A minibinder for a helix-turn-helix protein, improved one round at a time

Target, helix-turn-helix domain-containing protein from Pseudonocardiaceae: MTASVTTYGPDPTEPRVMLTVEAAAELLSISRTRMYGLIRNNEIDSVLLGRARRIPADALYEFTARLRAAARATHRPIEN
Starting binder, a minibinder of 72 residues: SPMDLREAFRLYNQREPESFRKIQEGLEPLLAANQASGDPDAEIDIIHIRILLPAVAKAIEADDARRAKKQQ

Structure prediction before any mutation:
Amino acid sequence: MTASVTTYGPDPTEPRVMLTVEAAAELLSISRTRMYGLIRNNEIDSVLLGRARRIPADALYEFTARLRAAARATHRPIEN
Amino acid sequence: SPMDLREAFRLYNQREPESFRKIQEGLEPLLAANQASGDPDAEIDIIHIRILLPAVAKAIEADDARRAKKQQ
Repeated sequence: MTASVTTYGPDPTEPRVMLTVEAAAELLSISRTRMYGLIRNNEIDSVLLGRARRIPADALYEFTARLRAAARATHRPIEN
Repeated sequence: SPMDLREAFRLYNQREPESFRKIQEGLEPLLAANQASGDPDAEIDIIHIRILLPAVAKAIEADDARRAKKQQ
């Protein structure tokens, strides 16, 4: 794991704010098993750092933004 | 226009020291606005702001220490 403030020049691959899978699941109030399901289905981005899987905080934000957008769209087209 | 969370994360990920104080200055009123909101969606945004603000503060602290060392 690399420190987020390296002295080398700009590196677009530098570490982002990272969460454990457990912390991300807790923040969404879902089970760890449910979170791993989301990862397996490519519904949320994750990164392997050695043997540890992490969820970038901005990926978590984008996931919740997509959920809110989907909820609003489902609410409007409720006719079948 | 006011900073939103997507822009804050984008600027943070660029790792430009001049941006960190700008991010902090944008996120503090965004946090206050979400805390005052009655919208249930604000809770999720509060969580993300509370993740990013400490990271920004650490980045500012590291940059300040680096500049102080160079002045010696």

The binder meets the target mainly through helix 1 and helix 3. In the starting model, helix 1 sets Leu5, Arg6 and Phe9 against the target's Tyr61. Arg6 also forms a salt bridge with target Glu62, Phe9 reaches target Ala57 and Asp58, Tyr12 packs on target Val17, and Asn13 hydrogen-bonds to target Asp58. On helix 3, Asp41 and Asp45 form salt bridges with target Arg72 and Arg68, Ile44 packs on target Thr64, Ile47 on Leu27 and Ile51 on Leu19. His48 lies against target Leu60 and Tyr61 and hydrogen-bonds to the backbone of Tyr61. The site thus mixes a greasy, aromatic surface with charged residues of both signs.

Structures and outcomes alike are computed: each verdict on binding rests on how a structure prediction model scored the interface, and nothing has been measured. Each round makes its mutations together in the parent, the best design so far.

The first round makes p.Leu5Phe/p.Gln14Leu/p.Arg15Leu. Binding to the target after these mutations is, tentatively, predicted to be much reduced, so the starting design remains the parent. In the parent, Leu5 packs on target Tyr61, Arg15 just touches target Pro15, and Gln14 has no steady contact. The model cannot place the triple mutant with confidence, so no contact explains the loss, and the three mutations cannot be told apart.

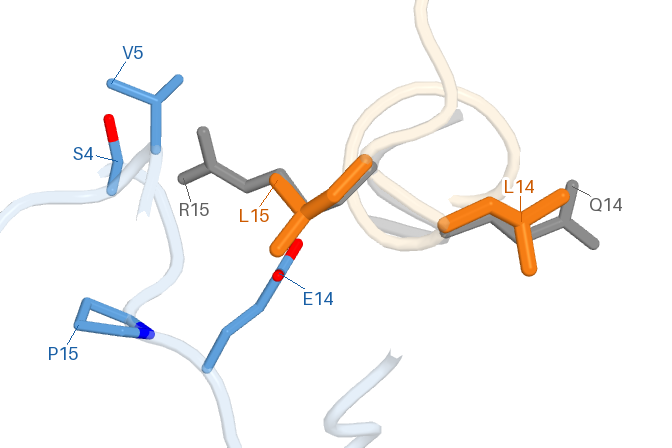
p.Gln14Leu and p.Arg15Leu near target Val5, Glu14 and Pro15, with old side chains gray, new ones orange and target residues blue. In every panel, a dashed line is a polar contact in that particular model; the text counts only contacts that most of the models share.

The next round makes p.Arg15Gly/p.His48Phe/p.Lys58Arg. Within the binder, this combined change is predicted to increase affinity for the target greatly, and the triple mutant becomes the parent. His48 gives up its hydrogen bond to the backbone of target Tyr61, but Phe48 packs on target Leu27 and Thr64 as well as Leu60 and Tyr61. A larger nonpolar contact probably outweighs the lost hydrogen bond. Residue 15 only grazes the target before and after, and residue 58 does not steadily touch it. Arg6 loses its packing on Tyr61 in this model.

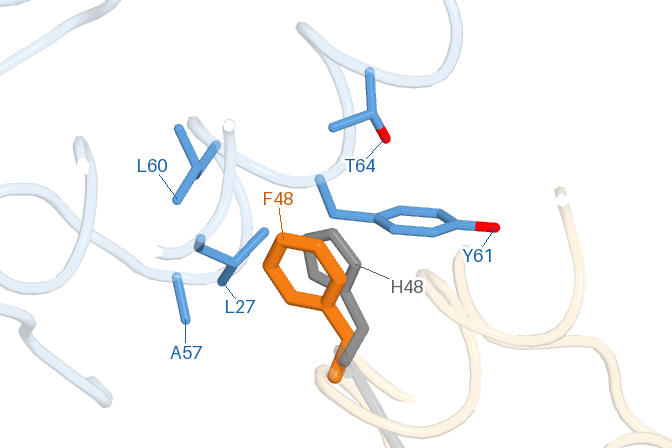
p.His48Phe beside target Leu27, Leu60, Tyr61 and Thr64.

From this parent, a round makes p.Ser37Ala/p.Asp64Glu/p.Arg66Thr. For this binder, the set is predicted to help binding, by a plain margin, and it is carried forward. None of the three residues has a steady target contact before or after. The modelled pose shifts, but the contacts do not show why the design improves.

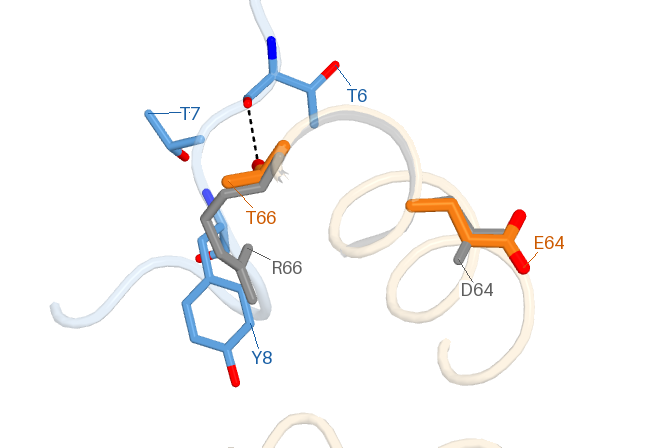
p.Asp64Glu and p.Arg66Thr, with target Thr6, Thr7 and Tyr8 drawn.

The following round tests p.Arg6Gln/p.Asp45Phe/p.Lys69Met. Binding after these mutations is, tentatively, predicted to be much reduced, and the parent stays. In the parent, Arg6 packs on target Tyr61 and Glu62 and forms a salt bridge with Glu62; Gln6 merely brushes both. Asp45 has a hydrogen bond to Tyr61 and a salt bridge with target Arg68; Phe45 keeps only packing on Tyr61. Two uncharged side chains have replaced two charged partners, a likely reason for the loss. Residue 69 makes no steady contact either way.

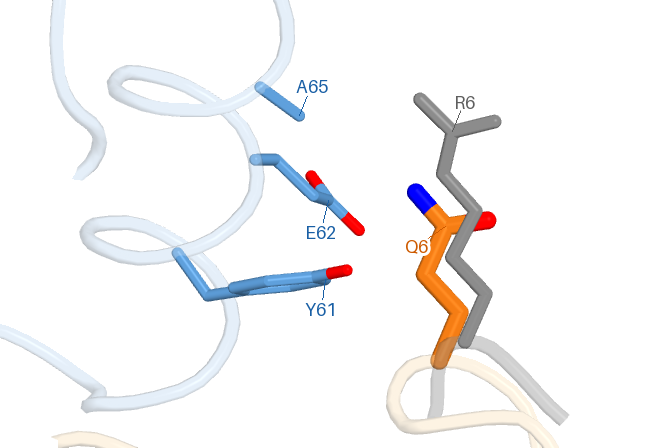
p.Arg6Gln beside target Tyr61 and Glu62.

Next come p.Phe9Leu/p.Asp41Glu/p.Thr66Lys. Within the binder, this change is predicted to decrease affinity for the target greatly; the parent is kept. Phe9 packs on target Ala57, Asp58 and Tyr61, whereas Leu9 keeps only Tyr61. Glu41 retains every contact of Asp41: a backbone hydrogen bond to target Arg68, packing on Arg68 and a salt bridge with Arg72. Residue 66 is away from the target. The pose also shifts, and Asp45 loses its contacts with Tyr61. The smaller, non-aromatic Leu9 may be part of the cause.

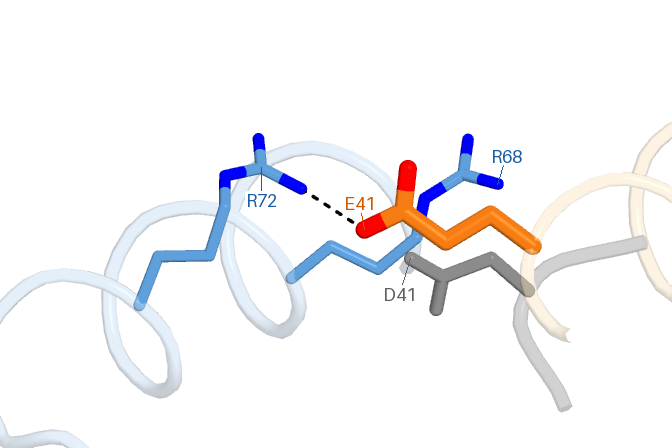
p.Asp41Glu beside target Arg68 and Arg72.

Another round combines p.Arg6Gln/p.Tyr12Leu/p.Phe48Met. For this binder, the combination is predicted to hinder binding severely, so the parent stands. Gln6 has no steady contact where Arg6 had its salt bridge. Tyr12 packs on target Pro15, Arg16 and Val17, but Leu12 only on Pro15. Met48 keeps Leu60 and Tyr61 and loses Leu27 and Thr64. The pose shifts, and Asp41 loses its salt bridge with Arg72. Lost charge pairing and lost aromatic surface both plausibly contribute.

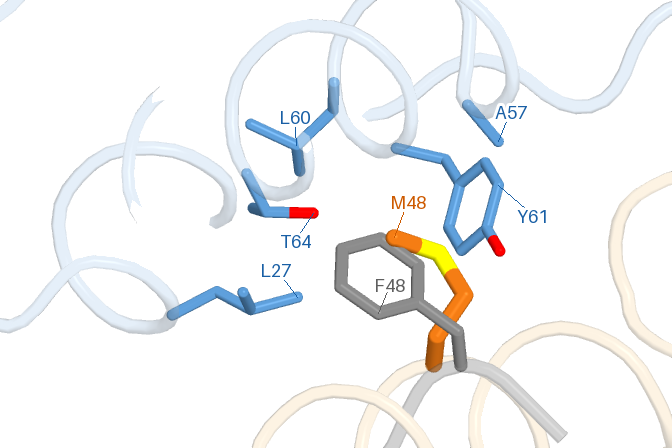
p.Phe48Met beside target Leu27, Leu60, Tyr61 and Thr64.

The parent then receives p.Phe9Arg/p.Gly15Ile/p.Pro17Trp. Binding after these mutations is, tentatively, predicted to be far weaker, and the parent does not change. Phe9 is the only one of the three with steady target contacts in the parent, and a charged arginine is a poor chemical substitute for a packed aromatic ring. That is only a suspicion, because the model gives no trustworthy placement for the mutant.

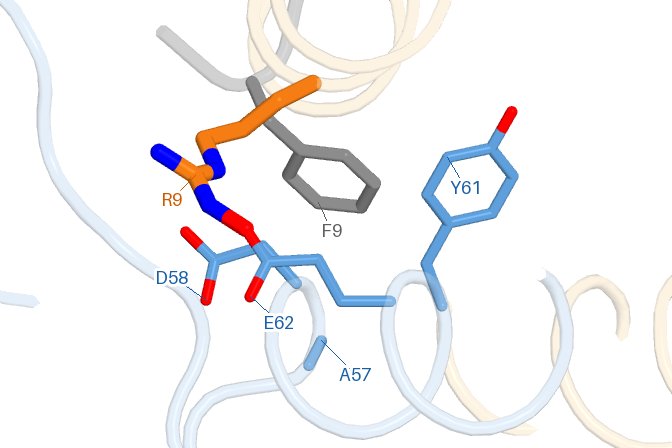
p.Phe9Arg near target Ala57, Asp58, Tyr61 and Glu62.

A further round makes p.Arg6His/p.Asn13Leu/p.Phe48Ile. Within the binder, this change is predicted to decrease affinity greatly, and the parent is retained. All three positions matter to the parent's interface: Arg6 pairs with target Glu62, Asn13 hydrogen-bonds to Asp58, and Phe48 covers Leu27, Leu60, Tyr61 and Thr64. Leucine cannot replace Asn13's side-chain hydrogen bond, but the mutant's pose is too uncertain to show what fails.

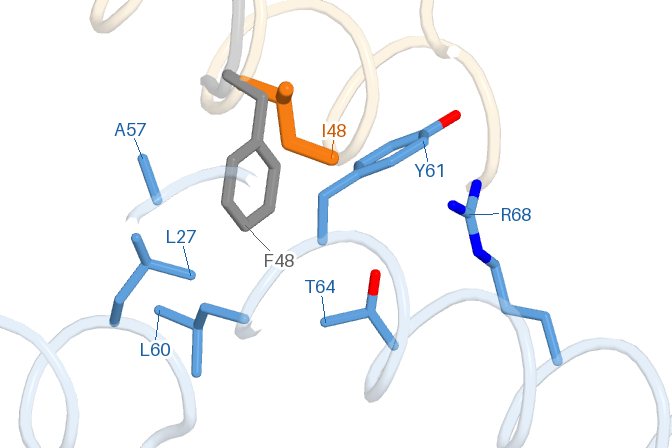
p.Phe48Ile near target Leu27, Leu60, Tyr61 and Thr64.

Now the round is p.Asp41Gly/p.Phe48Tyr/p.Ala65Gly. For this binder, the set is predicted to hinder binding, plainly though not drastically, so the parent stays. Tyr48 keeps all four packing contacts of Phe48 and adds hydrogen bonds to Thr64 and to the backbone of Leu60. Gly41, however, has no side chain to pair with target Arg72 and hardly touches Arg68. That missing charge is a likely contributor. The pose shifts too, and Asp45 loses Tyr61. The binder's residue 65 has no steady contact.

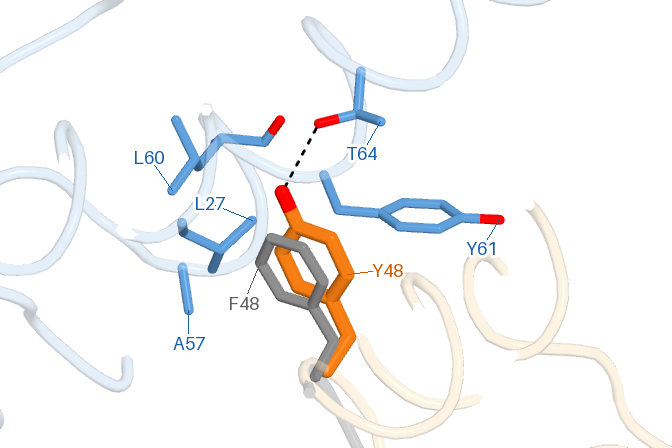
p.Phe48Tyr beside target Leu27, Leu60, Tyr61 and Thr64.

The next set is p.Asp45Pro/p.Phe48Met/p.Lys69His. Binding after these mutations is, tentatively, predicted to be much reduced, and the parent holds. Pro45 slightly touches target Tyr61 but has no charge to pair with Arg68, as Asp45 does. Met48 again loses Leu27 and Thr64. Asp41 also loses its salt bridge with Arg72 as the pose shifts. The uncharged Pro45 probably accounts for some of the loss; residue 69 is out of contact throughout.

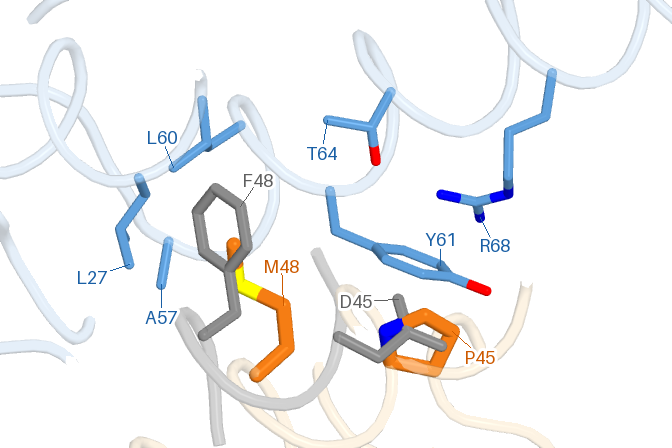
p.Asp45Pro and p.Phe48Met near target Leu27, Tyr61, Thr64 and Arg68.

A round of p.Tyr12Gln/p.Ile47Thr/p.Ala62Asp follows. Within the binder, this change is predicted to leave affinity for the target about the same, and the parent is kept. Tyr12 packs on target Pro15, Arg16 and Val17, while Gln12 only skims Pro15 and Val17. Thr47 still packs on target Leu27, as Ile47 does, and residue 62 has no steady contact in either model. The pose shifts. Tyr12's packing may therefore count for less than its contacts suggest, although a gain elsewhere could be hiding a cost.

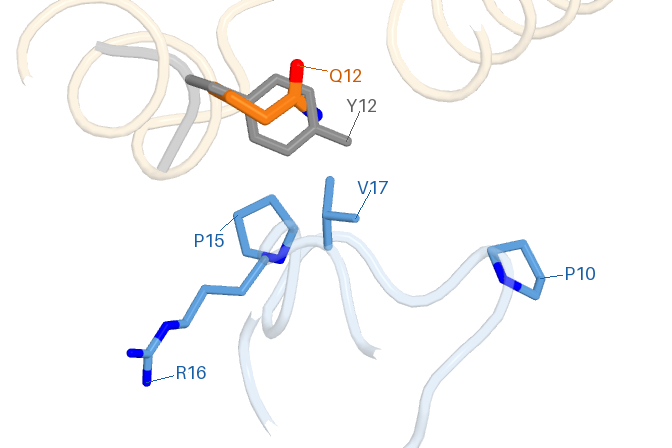
p.Tyr12Gln near target Pro15, Arg16 and Val17.

Next, p.Phe9Asp/p.Tyr12Met/p.Ile44Tyr enter together. For this binder, they are predicted to hinder binding severely, leaving the parent in place. In the parent, Phe9 packs beside target Asp58, and Ile44 packs on Thr64 and Arg68. Asp9 would bring a negative charge close to the negative Asp58, a plausible source of repulsion. With no dependable pose for the mutant, the contacts cannot confirm it.

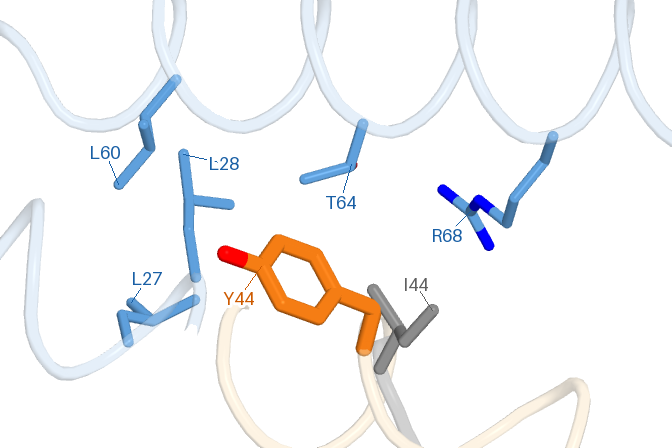
p.Ile44Tyr near target Leu27, Leu60, Thr64 and Arg68.

Another round makes p.Phe9His/p.Ile51Val/p.Asp63Ala. Binding after these mutations is, tentatively, predicted to be reduced by a plain margin, and the parent remains. His9 keeps target Asp58 and Tyr61 but loses Ala57; being more polar than phenylalanine, it probably suits this packing less well. Val51, like Ile51, lies only lightly against Val17, Leu19, Leu27 and Ala57, and adds a light touch on Val5. Residue 63 has no steady contact, and the pose shifts.

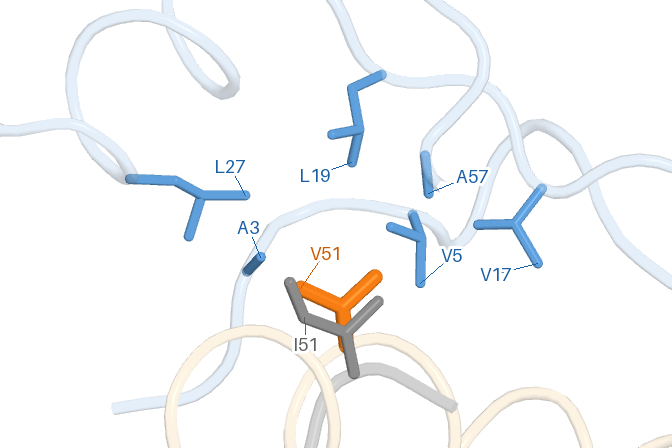
p.Ile51Val near target Val5, Val17, Leu19, Leu27 and Ala57.

The parent is next given p.Arg6Phe/p.Asp41Asn/p.Ile51His. Within the binder, this change is predicted to decrease affinity, again plainly, and it is not carried forward. Phe6 packs on target Tyr61, Glu62 and Ala65 but cannot form Arg6's salt bridge. Asn41 still hydrogen-bonds to Arg68 and packs on it, yet loses the salt bridge with Arg72. His51 packs on Leu19. Two lost charge pairs are the likeliest explanation, though the pose also shifts.

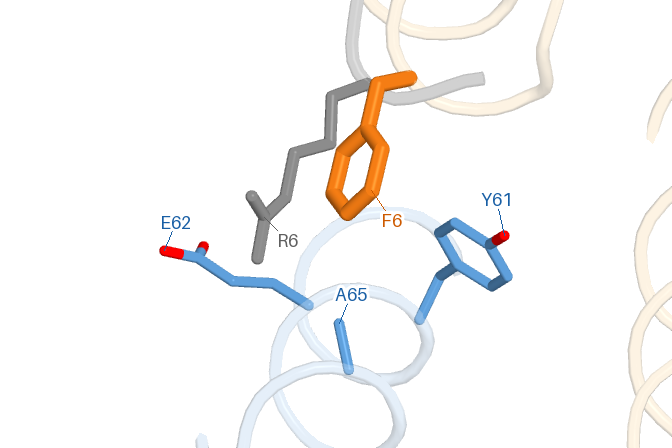
p.Arg6Phe beside target Tyr61, Glu62 and Ala65.

Then come p.Met3Pro/p.Phe9Leu/p.Thr66Lys. For this binder, the trio is predicted to hinder binding severely, and the parent is unchanged. Leu9 packs on target Asp58 and Tyr61 but loses Ala57; residues 3 and 66 have no steady contact before or after. The loss of an aromatic ring at position 9 is the only visible clue, and a modest one for so large a drop.

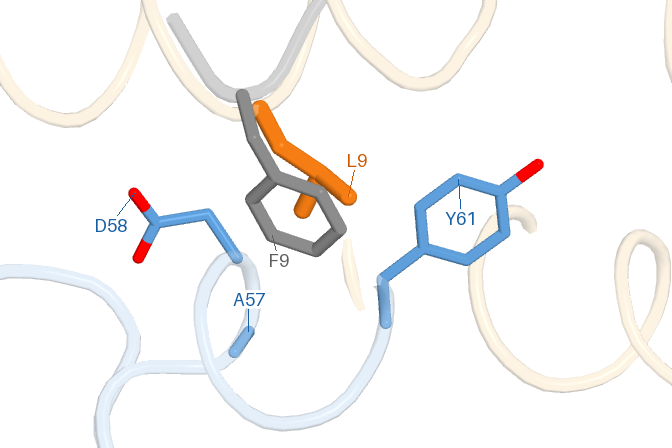
p.Phe9Leu beside target Ala57, Asp58 and Tyr61.

The last round is p.Glu16Gly/p.Asp45Glu/p.Phe48Leu. Binding after these mutations is, tentatively, predicted to be much reduced, so the parent stands. Glu45 has the same charge as Asp45 but a longer side chain, and it barely meets target Arg68. Leu48 packs only on Tyr61, and its smaller, non-aromatic side chain may explain part of the loss. Asp41 loses its salt bridge with Arg72 as the pose shifts. Residue 16 is not in steady contact.

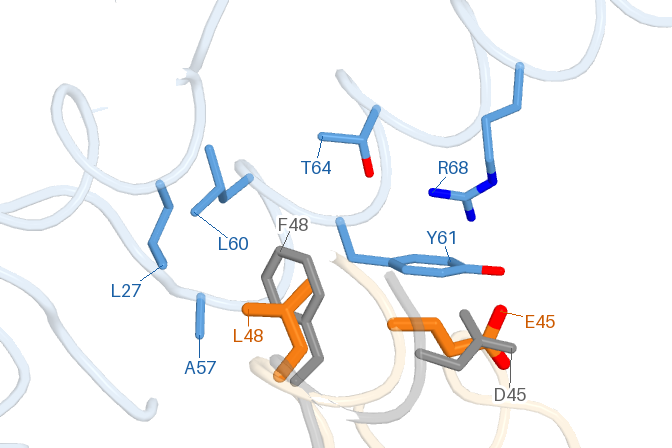
p.Phe48Leu and p.Asp45Glu near target Leu27, Leu60, Tyr61, Thr64 and Arg68.

The best design overall is therefore the parent formed in the third round, with p.Arg15Gly/p.Ser37Ala/p.His48Phe/p.Lys58Arg/p.Asp64Glu/p.Arg66Thr relative to the start. It is predicted to bind far better than the starting design.

Final binder: SPMDLREAFRLYNQGEPESFRKIQEGLEPLLAANQAAGDPDAEIDIIFIRILLPAVARAIEADEATRAKKQQ

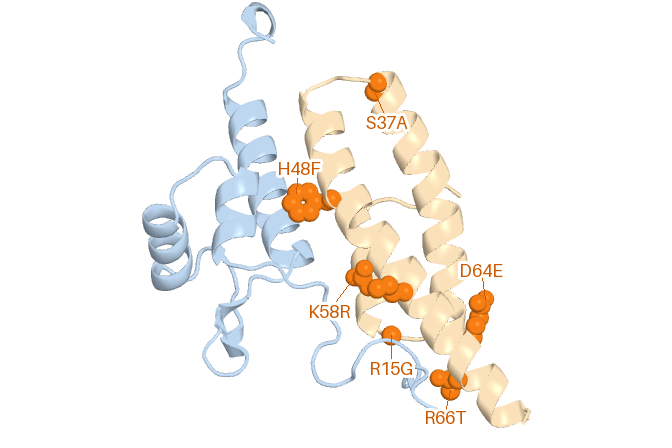
The whole final complex, with the target pale blue, the binder pale orange and the side chains that differ from the start as orange spheres.

What this target wants, as far as the predictions show, is an aromatic core flanked by charges. At position 48, they favor phenylalanine, which spans target Leu27, Leu60, Tyr61 and Thr64; methionine, leucine and isoleucine appear only in much weaker designs. Tyrosine keeps the packing, and its weaker result came alongside the loss of Asp41, so it remains open. At position 9, phenylalanine is also favored: every set replacing it, with leucine, histidine, arginine or aspartate, scores worse.

Around that core, the predictions favor Arg6 facing target Glu62, and Asp41 and Asp45 facing Arg72 and Arg68. Sets that remove any of these charges all lose. Glutamate keeps the contacts at position 41 but mostly loses them at 45, so length seems to matter there as well as charge. Leu5, Asn13 and Ile44 are best left alone, on thinner evidence, since each was changed only once, in a set with no reliable pose. Position 12 tolerates glutamine and position 47 threonine, at least together.

The predictions advise against shrinking the aromatic residues or neutralizing the charged ones. Because mutations always came in threes, these lessons are patterns across sets, not proven effects of single residues.